Substitutions in a minibinder against Ruegeria RraB

The target was the ribonuclease E inhibitor RraB from Ruegeria.

Target sequence: MKSETYTEPSEALIAENAIIFQRFEENGVDLRQKLSFEFTIEFPSKQDAEAFVDQARALMRSIEADHRLGKSDATLFCDEDEESVDVTYSVSAKAEVRLISMIEQTLGNLAADHGGSECFWEFPDPANAELSVNSVEELKR

Starting binder: MSVRRKARRLRRILRDSQGLVFLYQTGPEEEKEGVREELFRRIRESEFYQEHEEELREFLEKFSLGDFLTIRPRSDYEREIERYREAVQ

This is the structural model for those sequences.
Amino acid sequence: MKSETYTEPSEALIAENAIIFQRFEENGVDLRQKLSFEFTIEFPSKQDAEAFVDQARALMRSIEADHRLGKSDATLFCDEDEESVDVTYSVSAKAEVRLISMIEQTLGNLAADHGGSECFWEFPDPANAELSVNSVEELKR
Amino acid sequence: MSVRRKARRLRRILRDSQGLVFLYQTGPEEEKEGVREELFRRIRESEFYQEHEEELREFLEKFSLGDFLTIRPRSDYEREIERYREAVQ
Repeated sequence: MKSETYTEPSEALIAENAIIFQRFEENGVDLRQKLSFEFTIEFPSKQDAEAFVDQARALMRSIEADHRLGKSDATLFCDEDEESVDVTYSVSAKAEVRLISMIEQTLGNLAADHGGSECFWEFPDPANAELSVNSVEELKR
Repeated sequence: MSVRRKARRLRRILRDSQGLVFLYQTGPEEEKEGVREELFRRIRESEFYQEHEEELREFLEKFSLGDFLTIRPRSDYEREIERYREAVQ
């Protein structure tokens, strides 16, 4: 991997994500606020995941600078009996279709070079935070 | 397994069911119980659940889907919802 330049998203991906955002808005999700977007890719090994993250950081720093975002954060998760590793990049951003699509495309393209799965994204529901995965930690006392 | 790991693995099982997750989170109230039951059925049919059945059954008795689901998009989720609705007629 030679490039530290992030990828312009395809028009097809932008159109798909625009439809998805529209459906969330129609169903009461408030997309006008900053959300904690979590972009996840599964890798076949920890070595592949770490190699991906080492290269992804430069691309994410470029996106952060160009779009005035806070620092994104990468977390690796591996279950005890599995070799596969999830990498999740957490990005606090407004739900701007082009921006989210660009991050998805950029991370997805890089991940493919390292054997990664399709990149998907999600966010905790700000209206139902105590019922989300983030609130499960509050139940673990 | 920790509570966080259980929640994460169950979400991974549902990665191919994002249309039903979307329907559960945002759909008509009258469909929510049926969608909830289908999501639990898919979890229970997974190899991971069957390998850890006792531990995960206790987890699912203690926590609802709302405790660990996130909002997630998925391509073609409308077709998934249509197939589900067709199947439950």

All structures and binding outcomes here were predicted by a model, and none was measured.

The first mutant of the starting binder, the initial template, was Phe68Thr/Tyr77Trp. The binder's Phe68 had grazed target Val133, and its Tyr77 had brushed target Ile20 and Arg23. The pair was predicted to be tolerated, with essentially no change, and the template stayed. In a shifted pose, Thr68 packed on target Leu131, while Trp77 only skimmed target Glu16 and Arg23. Neither original ring seemed essential.

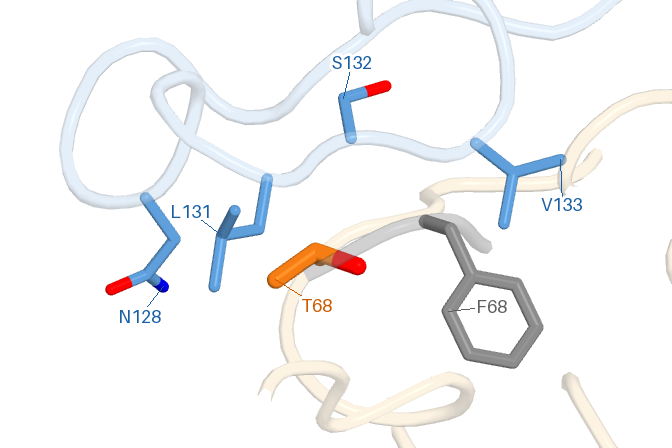
Phe68Thr near target Leu131 and Val133, with the old binder overlaid on the new pose, the old side chain gray, the new one orange and target residues blue. The close-ups each come from a single predicted structure, whose polar contacts are dashed; some don't hold up in repeat predictions, and the text doesn't count them.

In Arg9Lys/Glu78Asp, the binder's first helix gave up an arginine that had packed and formed a salt bridge with target Asp79; Glu78 had no steady partner. The mutant was expected to be a weaker binder and was set aside. It could not be placed reliably on the target. Charge was conserved, so side-chain reach or shape may have mattered.

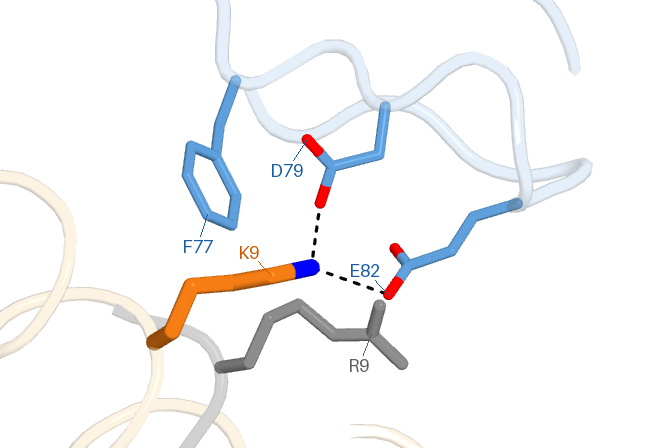
Arg9Lys beside target Phe77, Asp79 and Glu82.

Thr26Ser/Pro73Arg replaced a helical threonine that lightly touched target Asn27 and a loop proline without lasting target contact. This was predicted to be severely damaging and was dropped. No dependable pose emerged. The sparse original contacts did not explain this, although the proline may have held the binder's loop in shape.

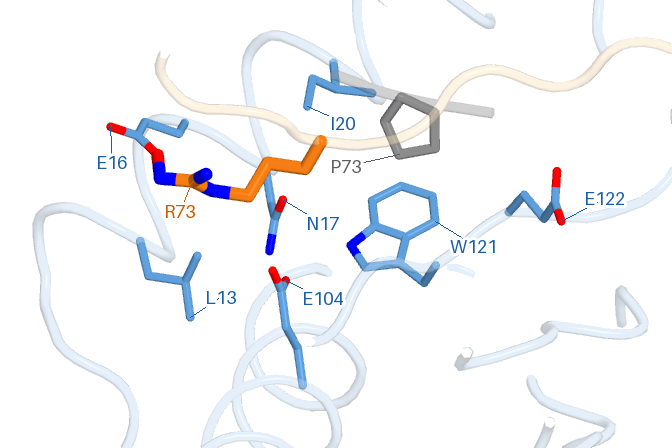
Pro73Arg with target Glu16, Ile20 and Trp121.

Next came Phe22Tyr/Gly66Leu. Phe22, in the binder's second helix, had rested on target Arg23 and Phe24, while the loop residue Gly66 just reached target Leu131. The substitutions were computed to be highly unfavorable, leaving the template in place. The complex was too uncertain to interpret, and the added hydroxyl could not be separated from the loss of glycine's flexibility.

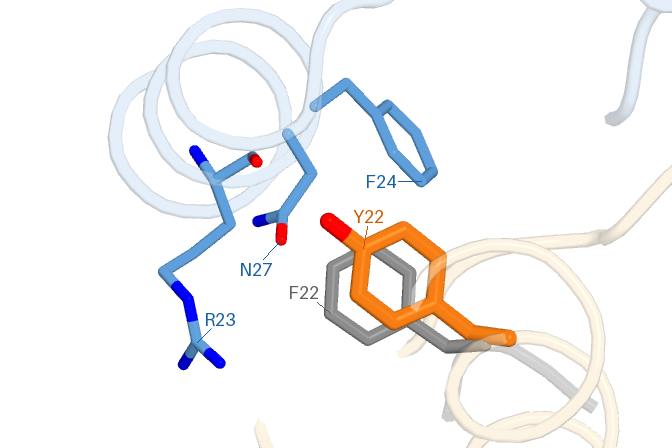
Phe22Tyr, overlaid on the template's pose, near target Arg23, Phe24 and Asn27.

Arg12Glu/Ser75Arg altered a first-helix arginine that formed salt bridges with target Asp79, Glu82 and Asp86, plus a loop serine with no stable contact. The mutant was far inferior by the score and was discarded. It had no trustworthy pose, plausibly because a carboxylate would be repelled by that acidic patch.

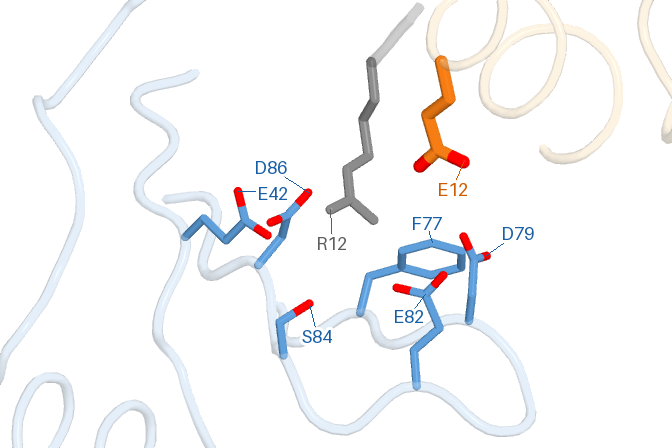
Arg12Glu with target Asp79, Glu82 and Asp86.

In Asp67Asn/Leu69Pro, the binder's loop residue Asp67 had packed on target Leu139, and Leu69, in its strand, had grazed target Leu131, Ser132 and Val133. The pair was predicted to strengthen binding greatly and became the template. Asn67 packed against and hydrogen-bonded to target Ser132, Pro69 lay on target Glu122, and binder Tyr77 settled against target Ile20. Removing a negative charge probably suited this acidic target, and proline may have stiffened the backbone, but their contributions were not separated.

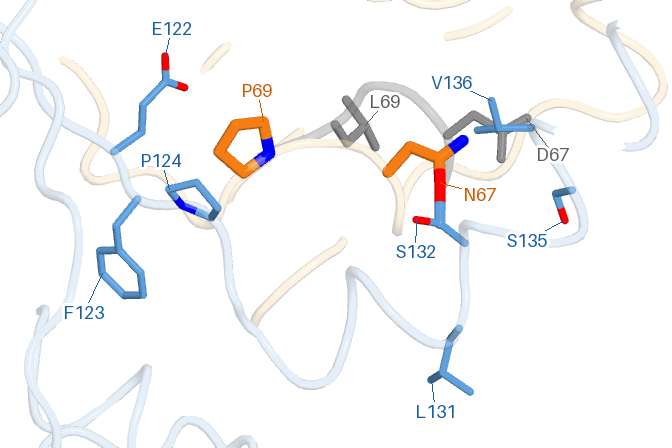
Asp67Asn and Leu69Pro near target Glu122, Pro124 and Ser132.

Arg15Gln/Ile71Met followed. The binder's loop residue Arg15 had formed salt bridges with target Glu42 and Asp86 and lain on target Phe120; its strand residue Ile71 had packed on target Phe120 and Glu122. Expected to be a much weaker binder, the mutant was not kept. Gln15 only brushed Phe120, and Met71 retained just Glu122. The pose moved, giving the first helix new salt bridges but pulling binder Arg74 and Ser75 off target Glu118. Lost charge pairing and looser packing around Phe120 were likely causes.

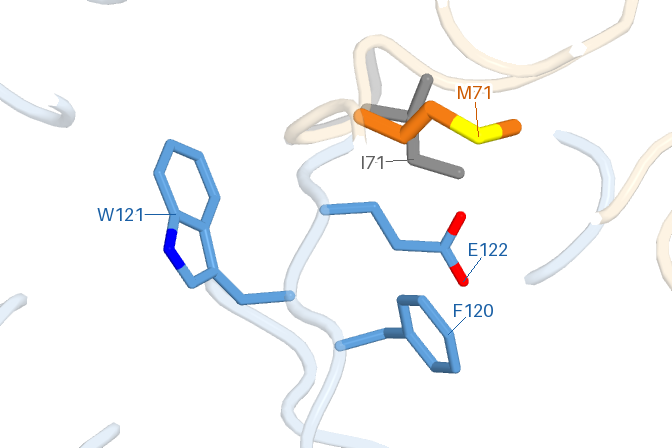
Ile71Met beside target Phe120, Trp121 and Glu122.

Gly66Leu/Thr70Lys changed a glycine that now skimmed target Asn128 and a strand threonine that packed on target Phe24 and Phe123, pairing backbones with the latter. This was predicted to weaken binding sharply, so the template stood. Leu66 packed on Asn128, while Lys70 formed salt bridges with target Glu16 and Glu104 and paired backbones with target Trp121. The strand had apparently slid out of register, and binder Arg9, Arg12 and Arg15 lost contacts, which may have outweighed the gains.

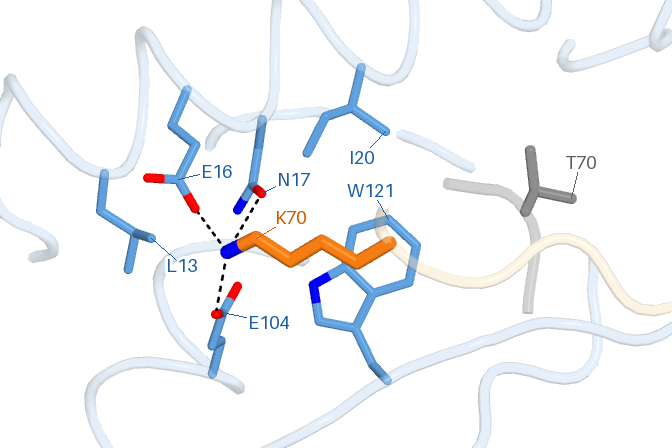
Thr70Lys near target Glu16, Glu104 and Trp121, with the old binder overlaid on the new pose.

Arg15Asn/Gln18Ile replaced two binder residues lying on target Phe120, the arginine also pairing with target Glu42 and Asp86. The combination was computed to be strongly unfavorable and was abandoned. No reliable complex resulted. Short, neutral asparagine presumably could not replace the salt bridges, though Ile18 may have contributed.

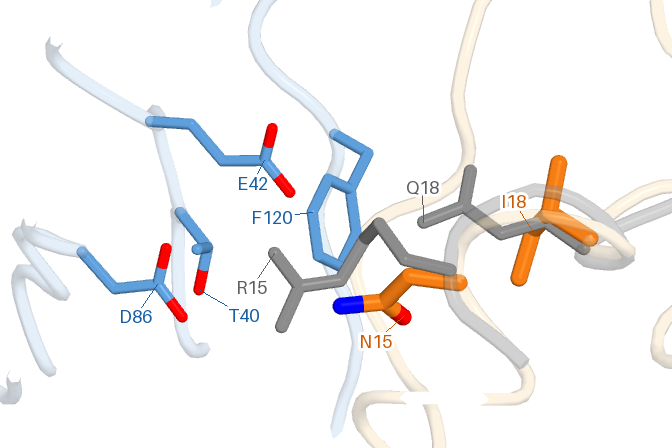
Arg15Asn and Gln18Ile, overlaid on the template's pose, with target Glu42, Asp86 and Phe120.

In Arg4Ala/Phe63His, neither the first-helix arginine nor the loop phenylalanine had steadily touched the target in the current template. The mutant was superior by the score and was adopted as the template. Ala4 packed on target Ser135 and His63 on target Leu131, while binder Asn67 and Pro69 gained packing on target Asn128 and Pro124, respectively. The smaller side chains may together have let the target's C-terminal region sit closer.

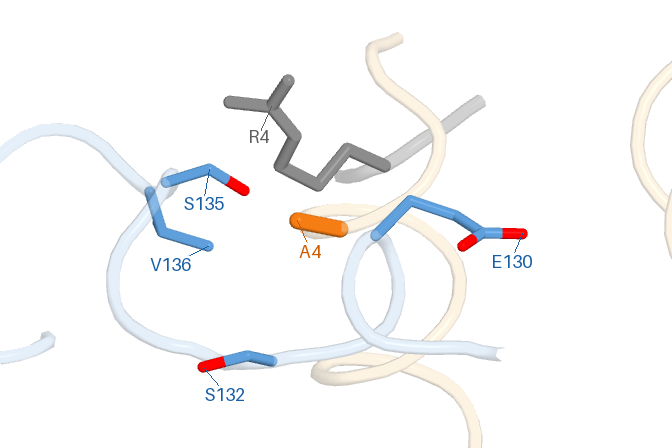
Arg4Ala near target Glu130, Ser135 and Val136.

Lys32Arg/Phe59Tyr involved two helical binder residues: Lys32 had grazed target Asn27, and Phe59 had packed on target Leu131. The pair was predicted to be damaging and was not carried forward. Arg32 remained marginal, Tyr59 only brushed Leu131, and the packing of binder Asn67 on target Asn128 and Pro69 on target Pro124 disappeared. The hydroxyl may have fitted poorly at this nonpolar contact.

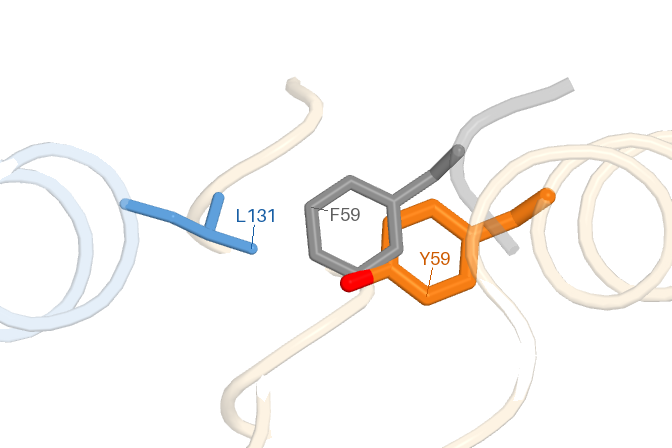
Phe59Tyr beside target Leu131.

Ala4Ile/Tyr77Pro exchanged the alanine resting on target Ser135 and a helical tyrosine lightly touching target Glu16 and Ile20. Binding was predicted to weaken greatly, and the template remained. Ile4 packed on target Phe77 and Val133 instead, Pro77 had no steady contact, and binder Phe22 lost target Ile20. Extra bulk may have displaced the first helix, or proline may have disturbed the fifth.

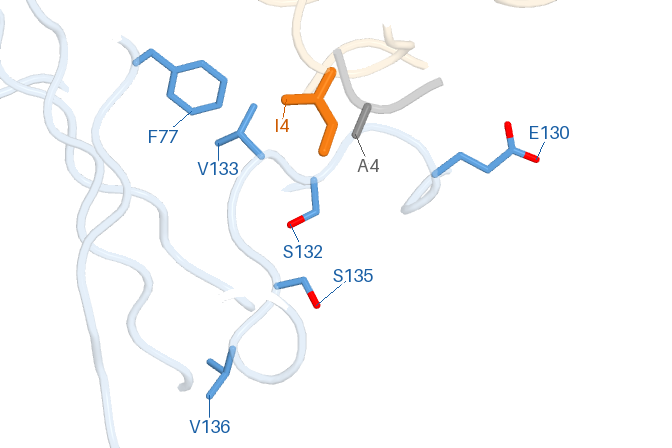
Ala4Ile with target Phe77, Val133 and Ser135.

Arg15Asp/Phe22Tyr changed the arginine spanning target Glu42, Asp86 and Phe120, and the ring now packed on target Ile20, Arg23 and Phe24. The mutant was expected to be a far weaker binder and was rejected. Its placement was uncertain, probably in part because aspartate would repel the acids that arginine had attracted.

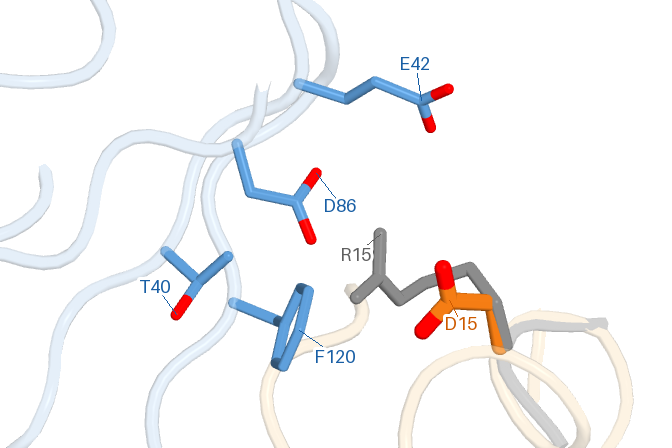
Arg15Asp, overlaid on the template's pose, near target Glu42, Asp86 and Phe120.

Arg11Ile/Arg12Asp lay in the binder's first helix. Arg11 had formed a salt bridge with target Glu122 and a hydrogen bond to the backbone of target Leu131; Arg12 now paired with target Glu42 and Glu82. The pair was computed to be very unfavorable, and the template was retained. Ile11 found no steady partner, and Asp12 sat near the like charge of target Asp86, suggesting that attraction had given way to repulsion.

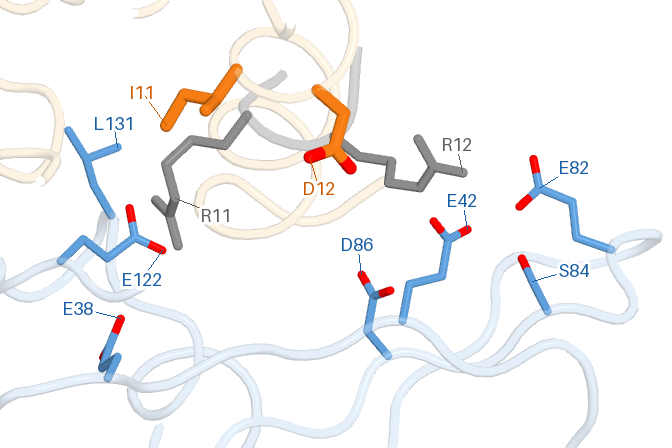
Arg11Ile and Arg12Asp with target Glu42, Asp86 and Glu122.

Arg15Tyr/Phe22Tyr put tyrosine both in the binder loop contacting target Glu42, Asp86 and Phe120 and in the helix contacting target Ile20, Arg23 and Phe24. The mutant proved inferior by the score and was not adopted. Tyr15 kept the Phe120 packing without the salt bridges, while Tyr22 packed on Ile20 and Phe24 and hydrogen-bonded to Arg23. Binder His63 lost target Leu131, and Pro69 lost target Pro124. Tyr22 was thus compatible with a pose, and retained packing at position 15 may explain why this loss was milder than with other replacements there.

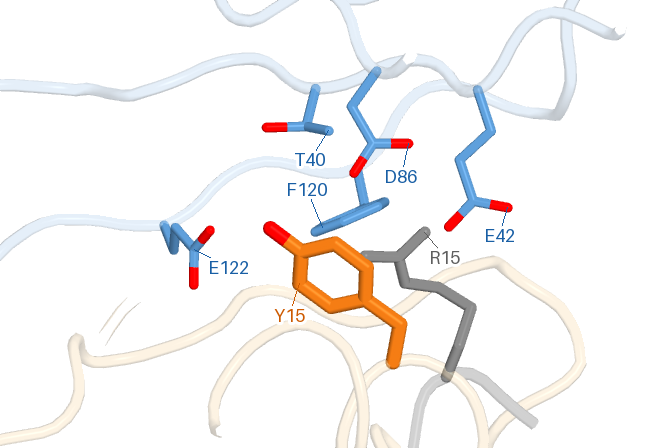
Arg15Tyr beside target Glu42, Asp86 and Phe120.

In Arg5Phe/Thr26Glu, the binder's Arg5 had grazed target Val136, while Thr26 had packed on target Arg23 and Phe24 and hydrogen-bonded to target Arg23 and Asn27. This was predicted to be heavily damaging and was left behind. No credible pose was found. Since the Thr26Ser mutant had also fared badly, threonine's compact, branched shape may have mattered, though neither substitution was tested alone.

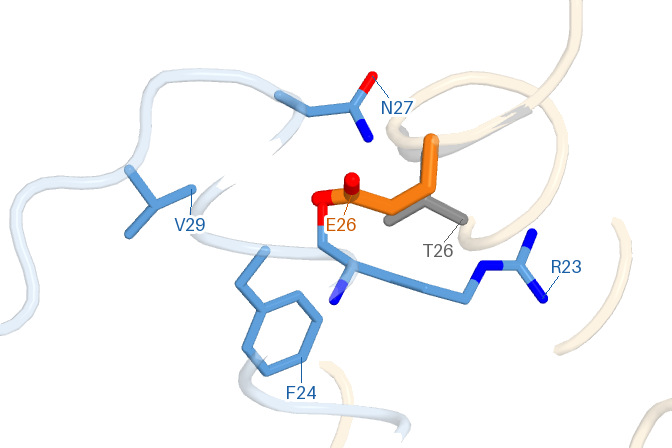
Thr26Glu, overlaid on the template's pose, near target Arg23, Phe24 and Asn27.

The best design was therefore Arg4Ala/Phe63His/Asp67Asn/Leu69Pro, expected to be a much stronger binder than the start, with a confidently modelled interface.

Final binder: MSVARKARRLRRILRDSQGLVFLYQTGPEEEKEGVREELFRRIRESEFYQEHEEELREFLEKHSLGNFPTIRPRSDYEREIERYREAVQ

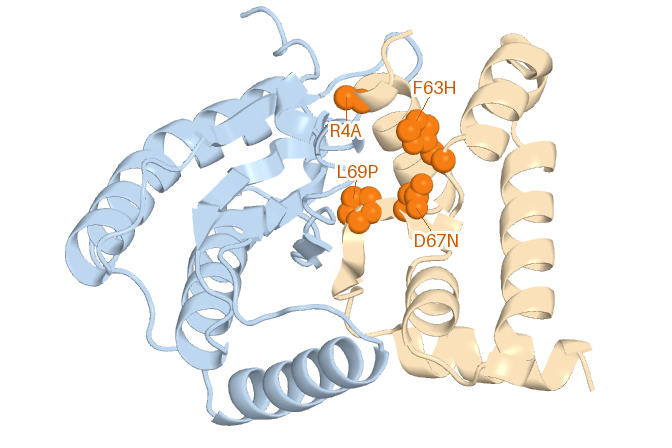
The final complex, with the target pale blue, the binder pale orange and the substituted side chains as orange spheres.

Although substitutions were only tested in pairs, the predictions favored arginines at binder positions 8, 9, 11, 12 and 15, facing target Glu42, Asp79, Glu82, Asp86 and Glu122. They favored a strand with Thr70 paired to target Phe123, Ile71 on target Phe120, and Arg72 paired to target Trp121 while reaching target Glu16 and Glu104. Binder Phe22 and Thr26 covered target Arg23 and Phe24. The target's C-terminal region appeared to suit a small residue at binder position 4, Phe59 and His63 against target Leu131, a neutral amide at 67 and proline at 69. The predictions argued against acids at binder positions 12 and 15, losing the charge at 15, and mutants that added bulk at 66 or shifted the strand's register.